Mutations in a minibinder against Sedimenticola HybE

The target was HybE from Sedimenticola, a chaperone for [NiFe]-hydrogenase assembly. Its sequence, possibly a single domain of the protein, was: MTFPAFYSNSPAEQITQAFRQIEQNQMQGLPVCNELLTTEVIGLTRFNECWVGALITPWTLQLIMLPASAEAEQLEEGDHRAYEFPQGKVVFMTTENDALGPYQSCGLMSPLHSFESQEQIRQTATEVMELMFQPPAESEEKQSVQVAMPGRLDIDREAKSSEKKSGTRRDFLRGALK

The starting binder was a three-helix design of 68 residues: NIEELLYYALYFFDVAGVNPDKYVEKAVKLAEEVLELVKENGDVDEEDVDMLRELKEYYEIYLKRKNQ

Co-folded model of the target and the binder:
């Protein structure tokens, strides 16, 4: 198994290929999968020493983060780390994949049966990425970024956007999804 | 507290979806334990309980296929 220590160029294709292998080899045909959807990386961009983007698969929508430079933090499987995005704190868990090496993930939604098309979920993922890089609105938007709730359980339901002011990291991102 | 365990179990299925080969078995086992605890002391959100039960059933199919 070989994978680079970091990705100096966008790893979008590598992420896509790795998760299509999981789809084909592990997930295909399972009821948890929405067969209207396919694996796609959305909005992958640089953030500090990492690449971060949204990852659509037939069974989950997640944020994924991979090292972009040698200065990226060392990752240990099972670690949870909070990162300060413009919208608020997002907690990622470190895991690994034979094709990608160690990477960080934040689950947003599963299962995805409420989505009726790839275009619908692509638009949702695009909005999540846009919102994550916007500071919270002061008056109209009730964003809730509750690091304390994720910390109590180590991992929590994460949501985005625009209507809720109290809840977990996933709750504000999930608000964008609904 | 049971409500926190319920949230953790649901989140662990998000983790399982990220890397099924590593985490699905743990997620299903945790869900079984939490669903039993909810029967005994359930002042919890029933929608979350229903979702946990549904996810457990979906991923049990994964485990059956993997173990064949």
């Amino acid at each position: 198994m070989t994978f680079p220590a970091f990705y100096s160029n966008s790893p979008a294709e590598q992420i896509t290929q790795a998760f299509r292998q999981i789809e084909q080899n592990q997930m295909q045909g399972l009821p948890v999968c929405n067969e209207l959807l396919t694996t796609e990386v959305i909005g992958l961009t640089r953030f500090n020493e990492c690449w971060v983007g949204a990852l659509i698969t037939p069974w989950t929508l997640q944020l994924i983060m991979l090292p972009a430079s040698a200065e990226a933090e060392q990752l240990e499987e099972g670690d949870h780390r909070a990162y300060e995005f413009p919208q608020g704190k997002v907690v990622f868990m470190t895991t690994e994949n034979d094709a990608l090496g160690p990477y960080q993930s934040c689950g947003l939604m599963s299962p995805l049966h409420s989505f009726e098309s790839q275009e619908q979920i692509r638009q949702t993922a695009t909005e999540v990425m846009e919102l994550m890089f916007q500071p919270p609105a002061e008056s109209e938007e009730k964003q809730s970024v509750q690091v304390a709730m994720p910390g109590r359980l180590d991992i929590d339901r994460e949501a985005k956007s625009s209507e809720k002011k109290s809840g977990t990291r996933r709750d504000f991102l999930r608000g964008a999804l609904k | 507290n049971i409500e926190e365990l319920l949230y953790y179990a649901l989140y662990f299925f998000d983790v399982a979806g990220v890397n099924p080969d590593k985490y699905v078995e743990k997620a299903v086992k945790l869900a079984e334990e939490v669903l039993e605890l909810v029967k005994e002391n359930g002042d919890v959100d029933e929608e979350d309980v229903d979702m946990l039960r549904e996810l457990k059933e979906y991923y049990e199919i994964y485990l059956k296929r993997k173990n064949q």

The site on HybE included a helix and loop running from I22 to V32, strand residues such as Q62, M93, T95 and Y103, and loop residues W59, E77 and P111. All structures and binding effects described here were computed, and none was measured. Each variant was made from the best design so far and compared with it, and only improvements were carried forward.

R65W, in binder helix 3, replaced an arginine that hydrogen-bonded to the backbone of target Q26 and Q28 and lay against L30. The change was predicted to hurt binding. Tryptophan kept the L30 contact but lost the hydrogen bonds, which probably needed arginine's long reach and polar tip.

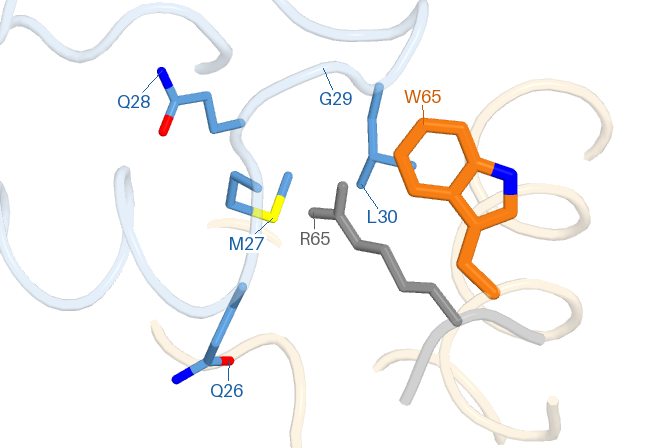
R65W beside target residues Q26 to L30, with the old side chain gray, the new one orange and the target's residues blue. In every panel, a dashed line is a polar contact in that particular model; only those that persist from model to model count as bonds in the text.

Y8F removed the hydroxyl from a helix 1 tyrosine that had no lasting contact with the target. It pushed predicted binding basically nowhere. Phenylalanine also found no steady partner, and although the binder shifted and lost contacts, including its D14 salt bridge to target R170, there was no evident cost.

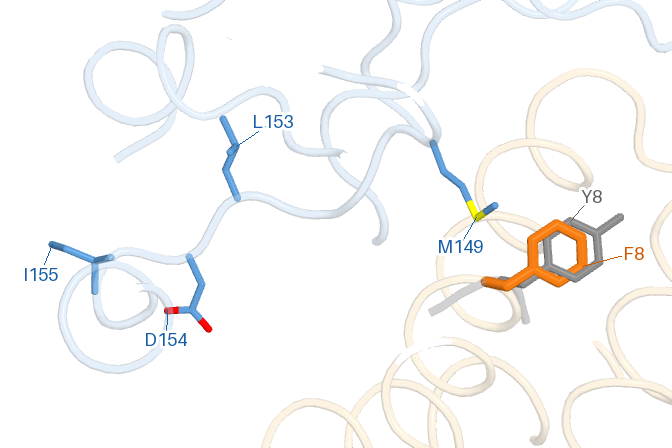
Y8F with target M149, L153, D154 and I155.

V15I enlarged a helix 1 valine that rested on target M93. The variant's modelled binding paralleled that of the best design so far. Isoleucine still met M93, while the binder moved and lost its bonds to target R170 and Y103. The extra carbon apparently offered no net benefit.

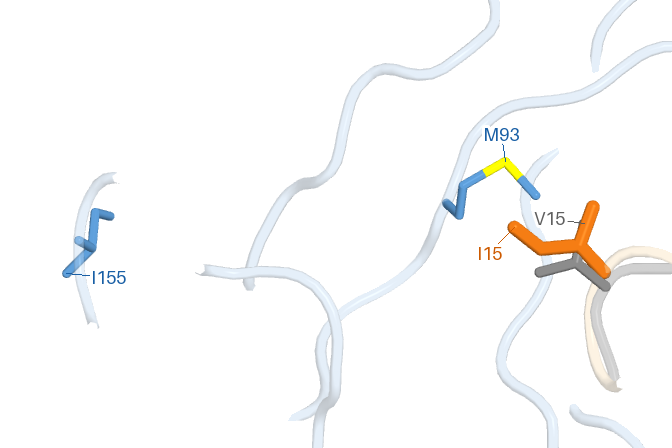
V15I with target M93 and I155.

D21G removed the side chain of an aspartate, early in helix 2, whose backbone hydrogen-bonded to target Q26. With this mutation included, the binder was expected to outbind the starting design, and D21G was carried forward. Glycine made the same backbone bond, so the contacts did not explain the gain.

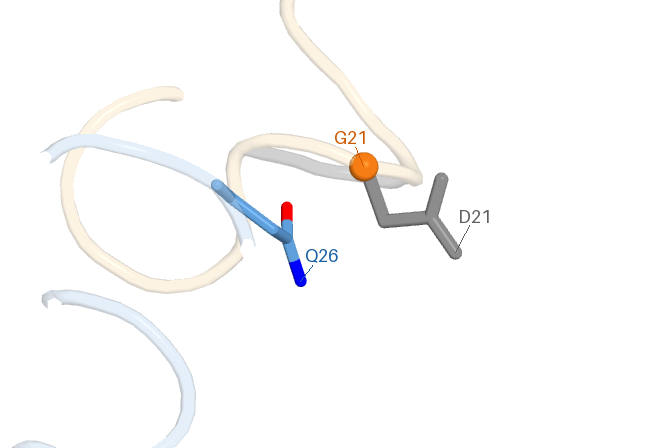
D21G with target Q26.

L55A shortened a helix 3 leucine that sat against target P111. The change hurt computed binding. Alanine made no stable contact, the binder shifted, and its R65 lost the hydrogen bond to the target's Q26 backbone. Leucine's nonpolar bulk may have helped to seat this helix.

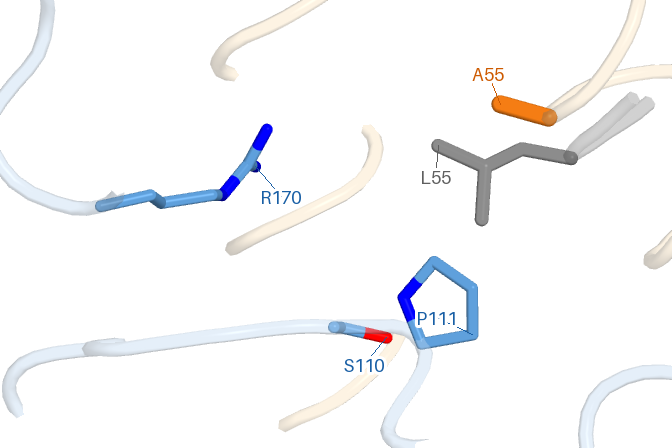
L55A with target S110, P111 and R170.

V15A trimmed the helix 1 valine that contacted target M93. It pushed predicted binding sharply upward and joined D21G in the best design so far. Alanine only grazed M93, but the binder settled into a new position, where its D14 backbone hydrogen-bonded to target Q62, V18 reached target F19, and Y58 hydrogen-bonded to target H113. A small side chain plausibly allowed a fit that the branched valine and isoleucine did not, and alanine also suits a helix better.

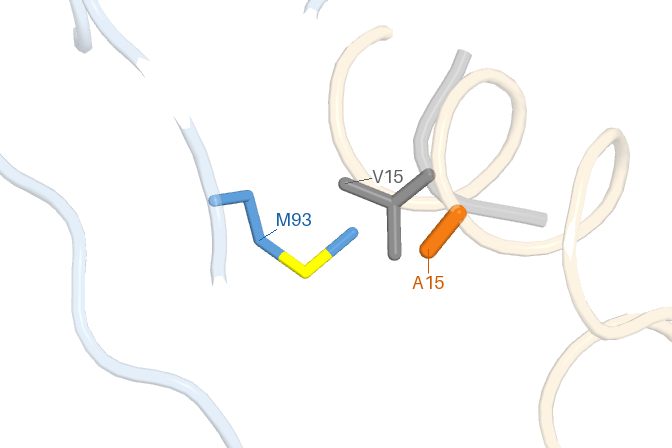
V15A with target M93.

M51E put a negative charge in helix 3, where methionine had only brushed target R170. The variant's predicted binding matched that of the best design so far. Glutamate formed a salt bridge with target R152, and a shift brought binder L55 onto target S110. The new charge pair may have done little more than repay the cost of displacing water.

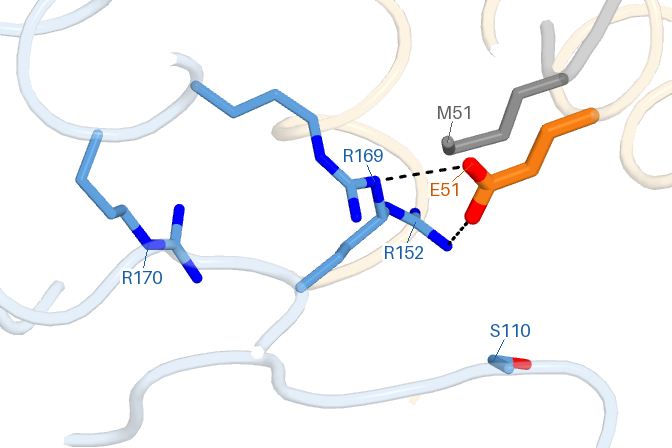
M51E with target S110, R152, R169 and R170.

E54I replaced a helix 3 glutamate that leaned on target P111. As long as it was included, the binder was expected to underperform the best design so far. Isoleucine did not hold on to P111, and contacts with target Q62 and F19 were lost elsewhere. The shorter, branched side chain probably could not reach as glutamate had.

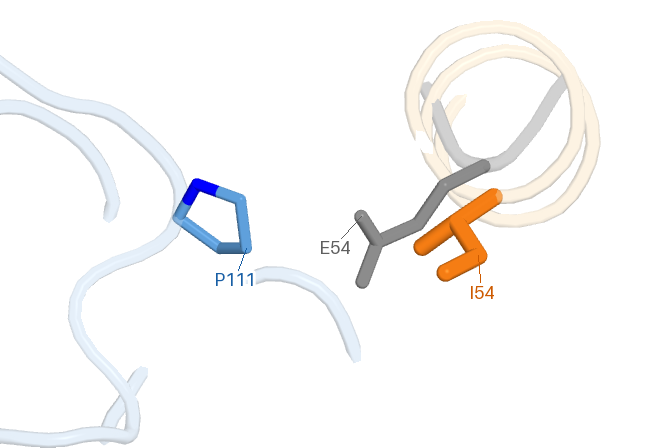
E54I with target P111.

R65F put a phenyl ring in place of the arginine that touched target L30 and bonded to the Q26 and Q28 backbone. The change hurt modelled binding. Only the L30 contact survived at this position, and the shifted binder lost its Y58 bond to target H113. As with tryptophan, a ring seemed a poor trade for arginine's hydrogen bonds.

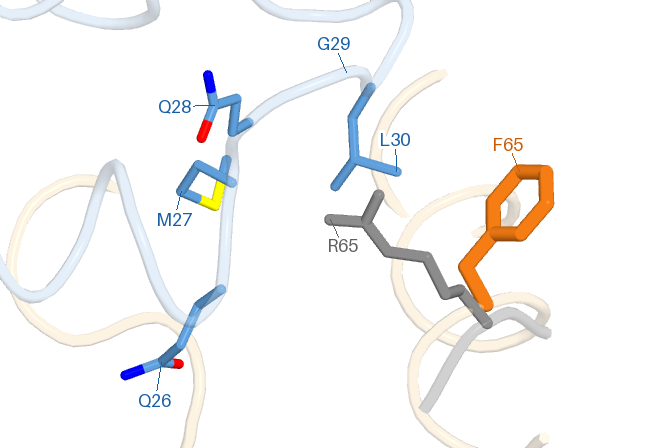
R65F with target residues Q26 to L30.

M51I swapped the methionine at the fringe of target R170 for a branched nonpolar residue. Predicted binding basically stayed put. Isoleucine skimmed target S110, and binder L55 gained a contact there. Together with M51E, this suggested that position 51 contributed little.

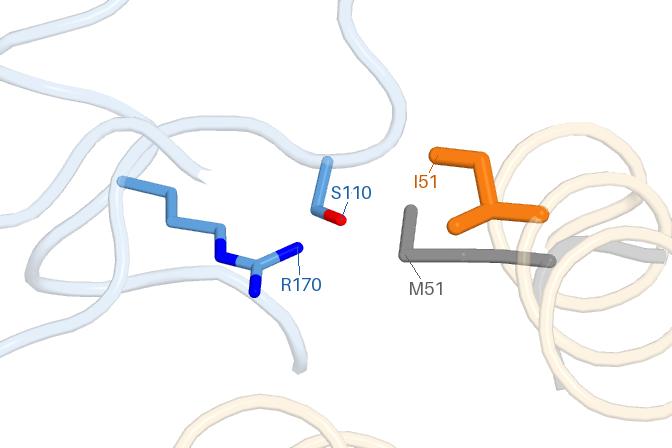
M51I with target S110 and R170.

Y11K replaced a helix 1 tyrosine that by then lay against target H80. In the predictions, the variant underperformed the best design so far. Lysine had no regular partner, and the binder moved, losing hydrogen bonds to target Q62 and Y103 and its Y59 contact with target M27. The flat ring likely supplied a surface that a flexible, charged chain could not.

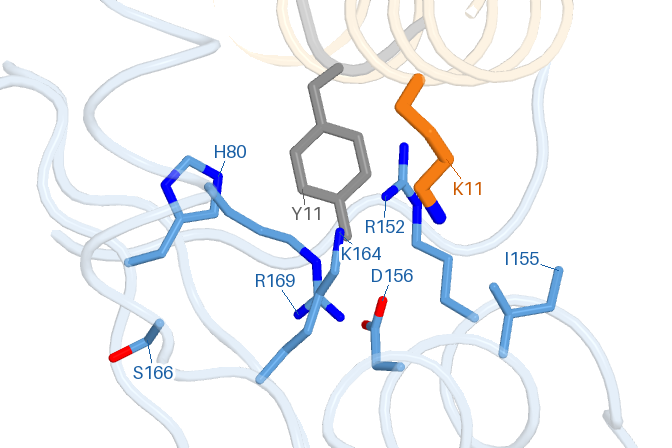
Y11K with nearby target residues including H80, R152, I155 and R169.

D14G removed a helix 1 aspartate that formed a salt bridge with target R170, touched G107 and bonded through its backbone to Q62. With glycine there, the binder was expected to trail the best design so far. All those contacts disappeared as the binder shifted. Both the missing charge and a more flexible helix may have contributed.

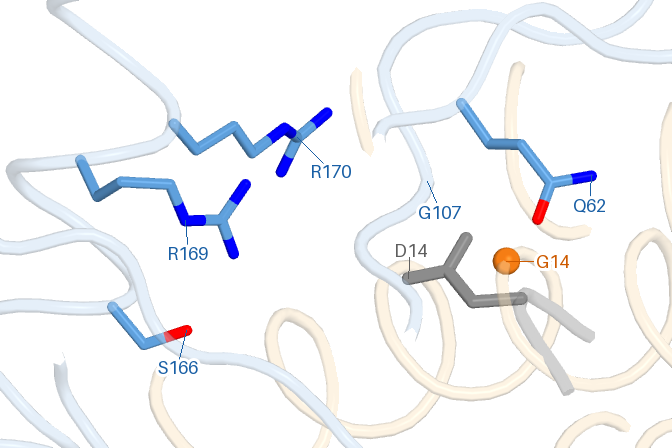
D14G with target Q62, G107, S166, R169 and R170.

N19L changed the loop asparagine between helices 1 and 2, which hydrogen-bonded to target T95 and the E96 backbone. The change hurt predicted binding badly. Leucine made only glancing contact with those residues. In the altered pose, binder L55 met target P111, but the binder's backbone lost bonds to target Q62, Y103 and Q26. The amide probably anchored the whole turn, which a nonpolar group of similar size could not do.

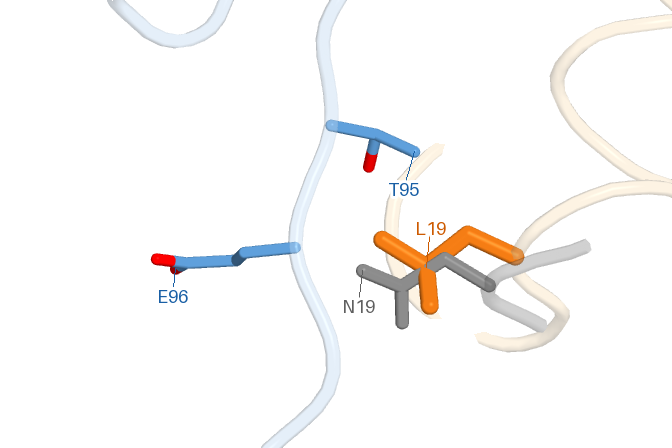
N19L with target T95 and E96.

G21A added a methyl group to the helix 2 glycine whose backbone bonded to target Q26. It pushed computed binding downward. That bond remained, though binder Y59 lost touch with target M27. Since glycine had also beaten aspartate, backbone freedom or the absence of a side chain may have mattered, but the local contacts gave no clear answer.

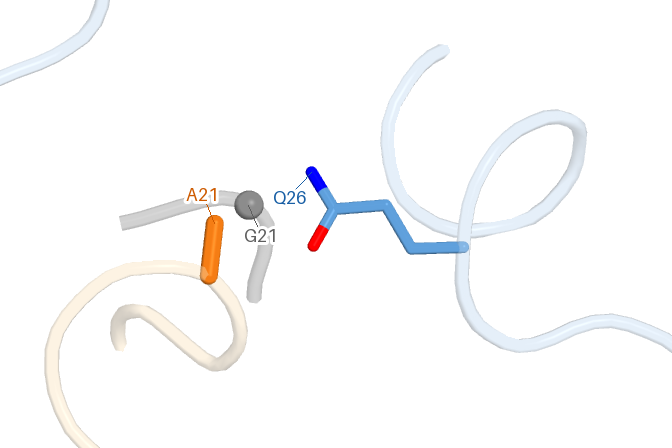
G21A with target Q26.

G17Y placed a large ring at the end of helix 1, where the glycine backbone hydrogen-bonded to target W59. The variant's modelled binding fell far below that of the best design so far. Tyrosine kept that bond and added contacts with target T60 and S110, but the binder was displaced and lost interactions with target Q62, F19 and H113. The ring likely had too little room, or the turn needed a backbone shape that favors glycine.

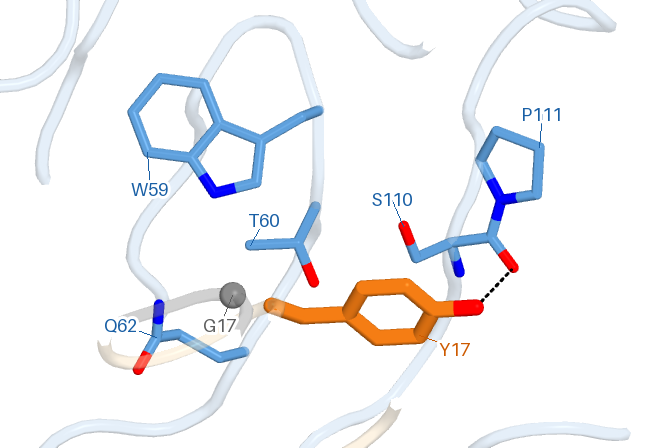
G17Y with target W59, T60, Q62, S110 and P111.

Y62K replaced a helix 3 tyrosine that hydrogen-bonded to target Q26 and nestled among Q26, M27 and L30. With lysine there, the binder was expected to fall far short of the best design so far. The variant could not be placed reliably on the target, so its contacts were unknown. Putting a charge where a ring had covered a largely nonpolar patch was a plausible cause.

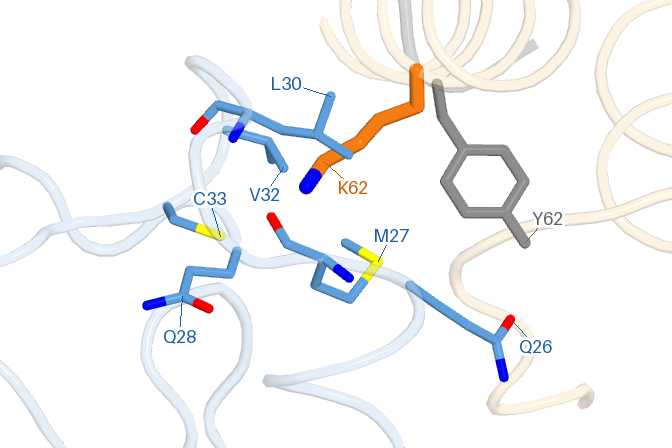
Y62K laid onto the earlier design's pose, with target Q26, M27, Q28, L30, V32 and C33.

Y59G stripped the side chain from a helix 3 tyrosine that covered target M27 and V32. The change was predicted to hurt binding greatly. Glycine had no persistent contact, and the binder shifted. Its Y23 gained a hydrogen bond to target T95 while N19 lost its own, and interactions with target Q62 and F19 went too. Lost nonpolar packing and a less stable helix were both likely factors.

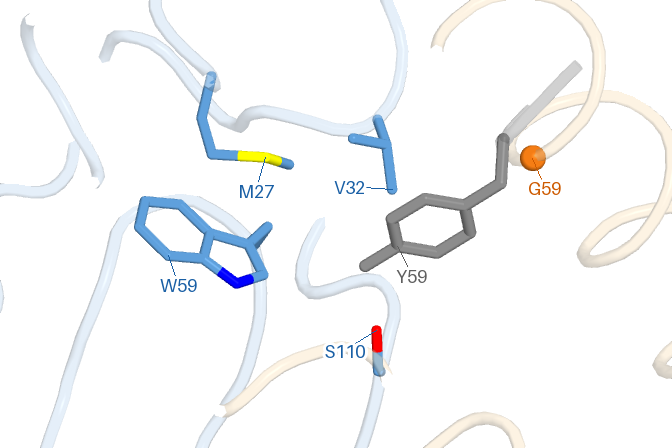
Y59G with target M27, V32, W59 and S110.

The best design overall was V15A+D21G, which had a confidently modelled interface and was predicted to bind far better than the start. Its sequence was: NIEELLYYALYFFDAAGVNPGKYVEKAVKLAEEVLELVKENGDVDEEDVDMLRELKEYYEIYLKRKNQ

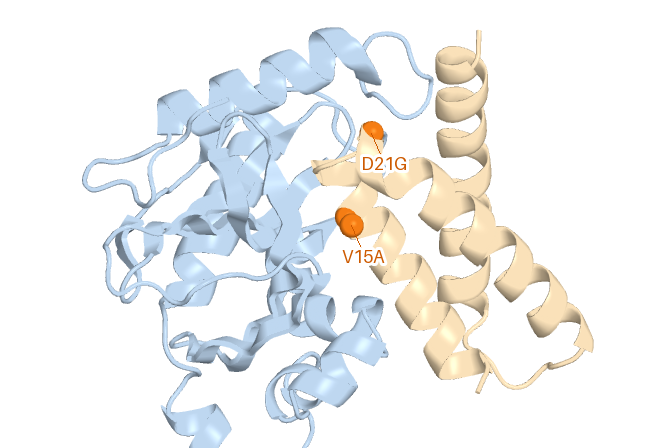
The whole final complex, with the target pale blue, the binder pale orange and the V15A+D21G positions as orange spheres.

Against HybE, the predictions favored a compact binder surface around the turn between helices 1 and 2, with alanine at 15, glycine at 17 and 21, and asparagine at 19 to bond with target T95 and E96. Binder V18 sat among target F19, Q62, Y103 and S105, although it was never varied. Earlier in helix 1, they favored tyrosine at 11 against target H80 and aspartate at 14 near target R170.

On helix 3, the predictions favored tyrosines at 59 and 62 over the target's nonpolar M27, L30 and V32, arginine at 65 to bond with the target backbone, and retention of E54 and L55. Binder positions 8 and 51 tolerated the mutations tried. The changes to avoid were bulk at 17, loss of the hydrogen-bonding groups at 19 and 65, and removal of the rings at 11, 59 and 62. A new contact alone did not ensure better predicted binding, and the largest gain came from a smaller side chain that appeared to let the rest of the interface fit more closely.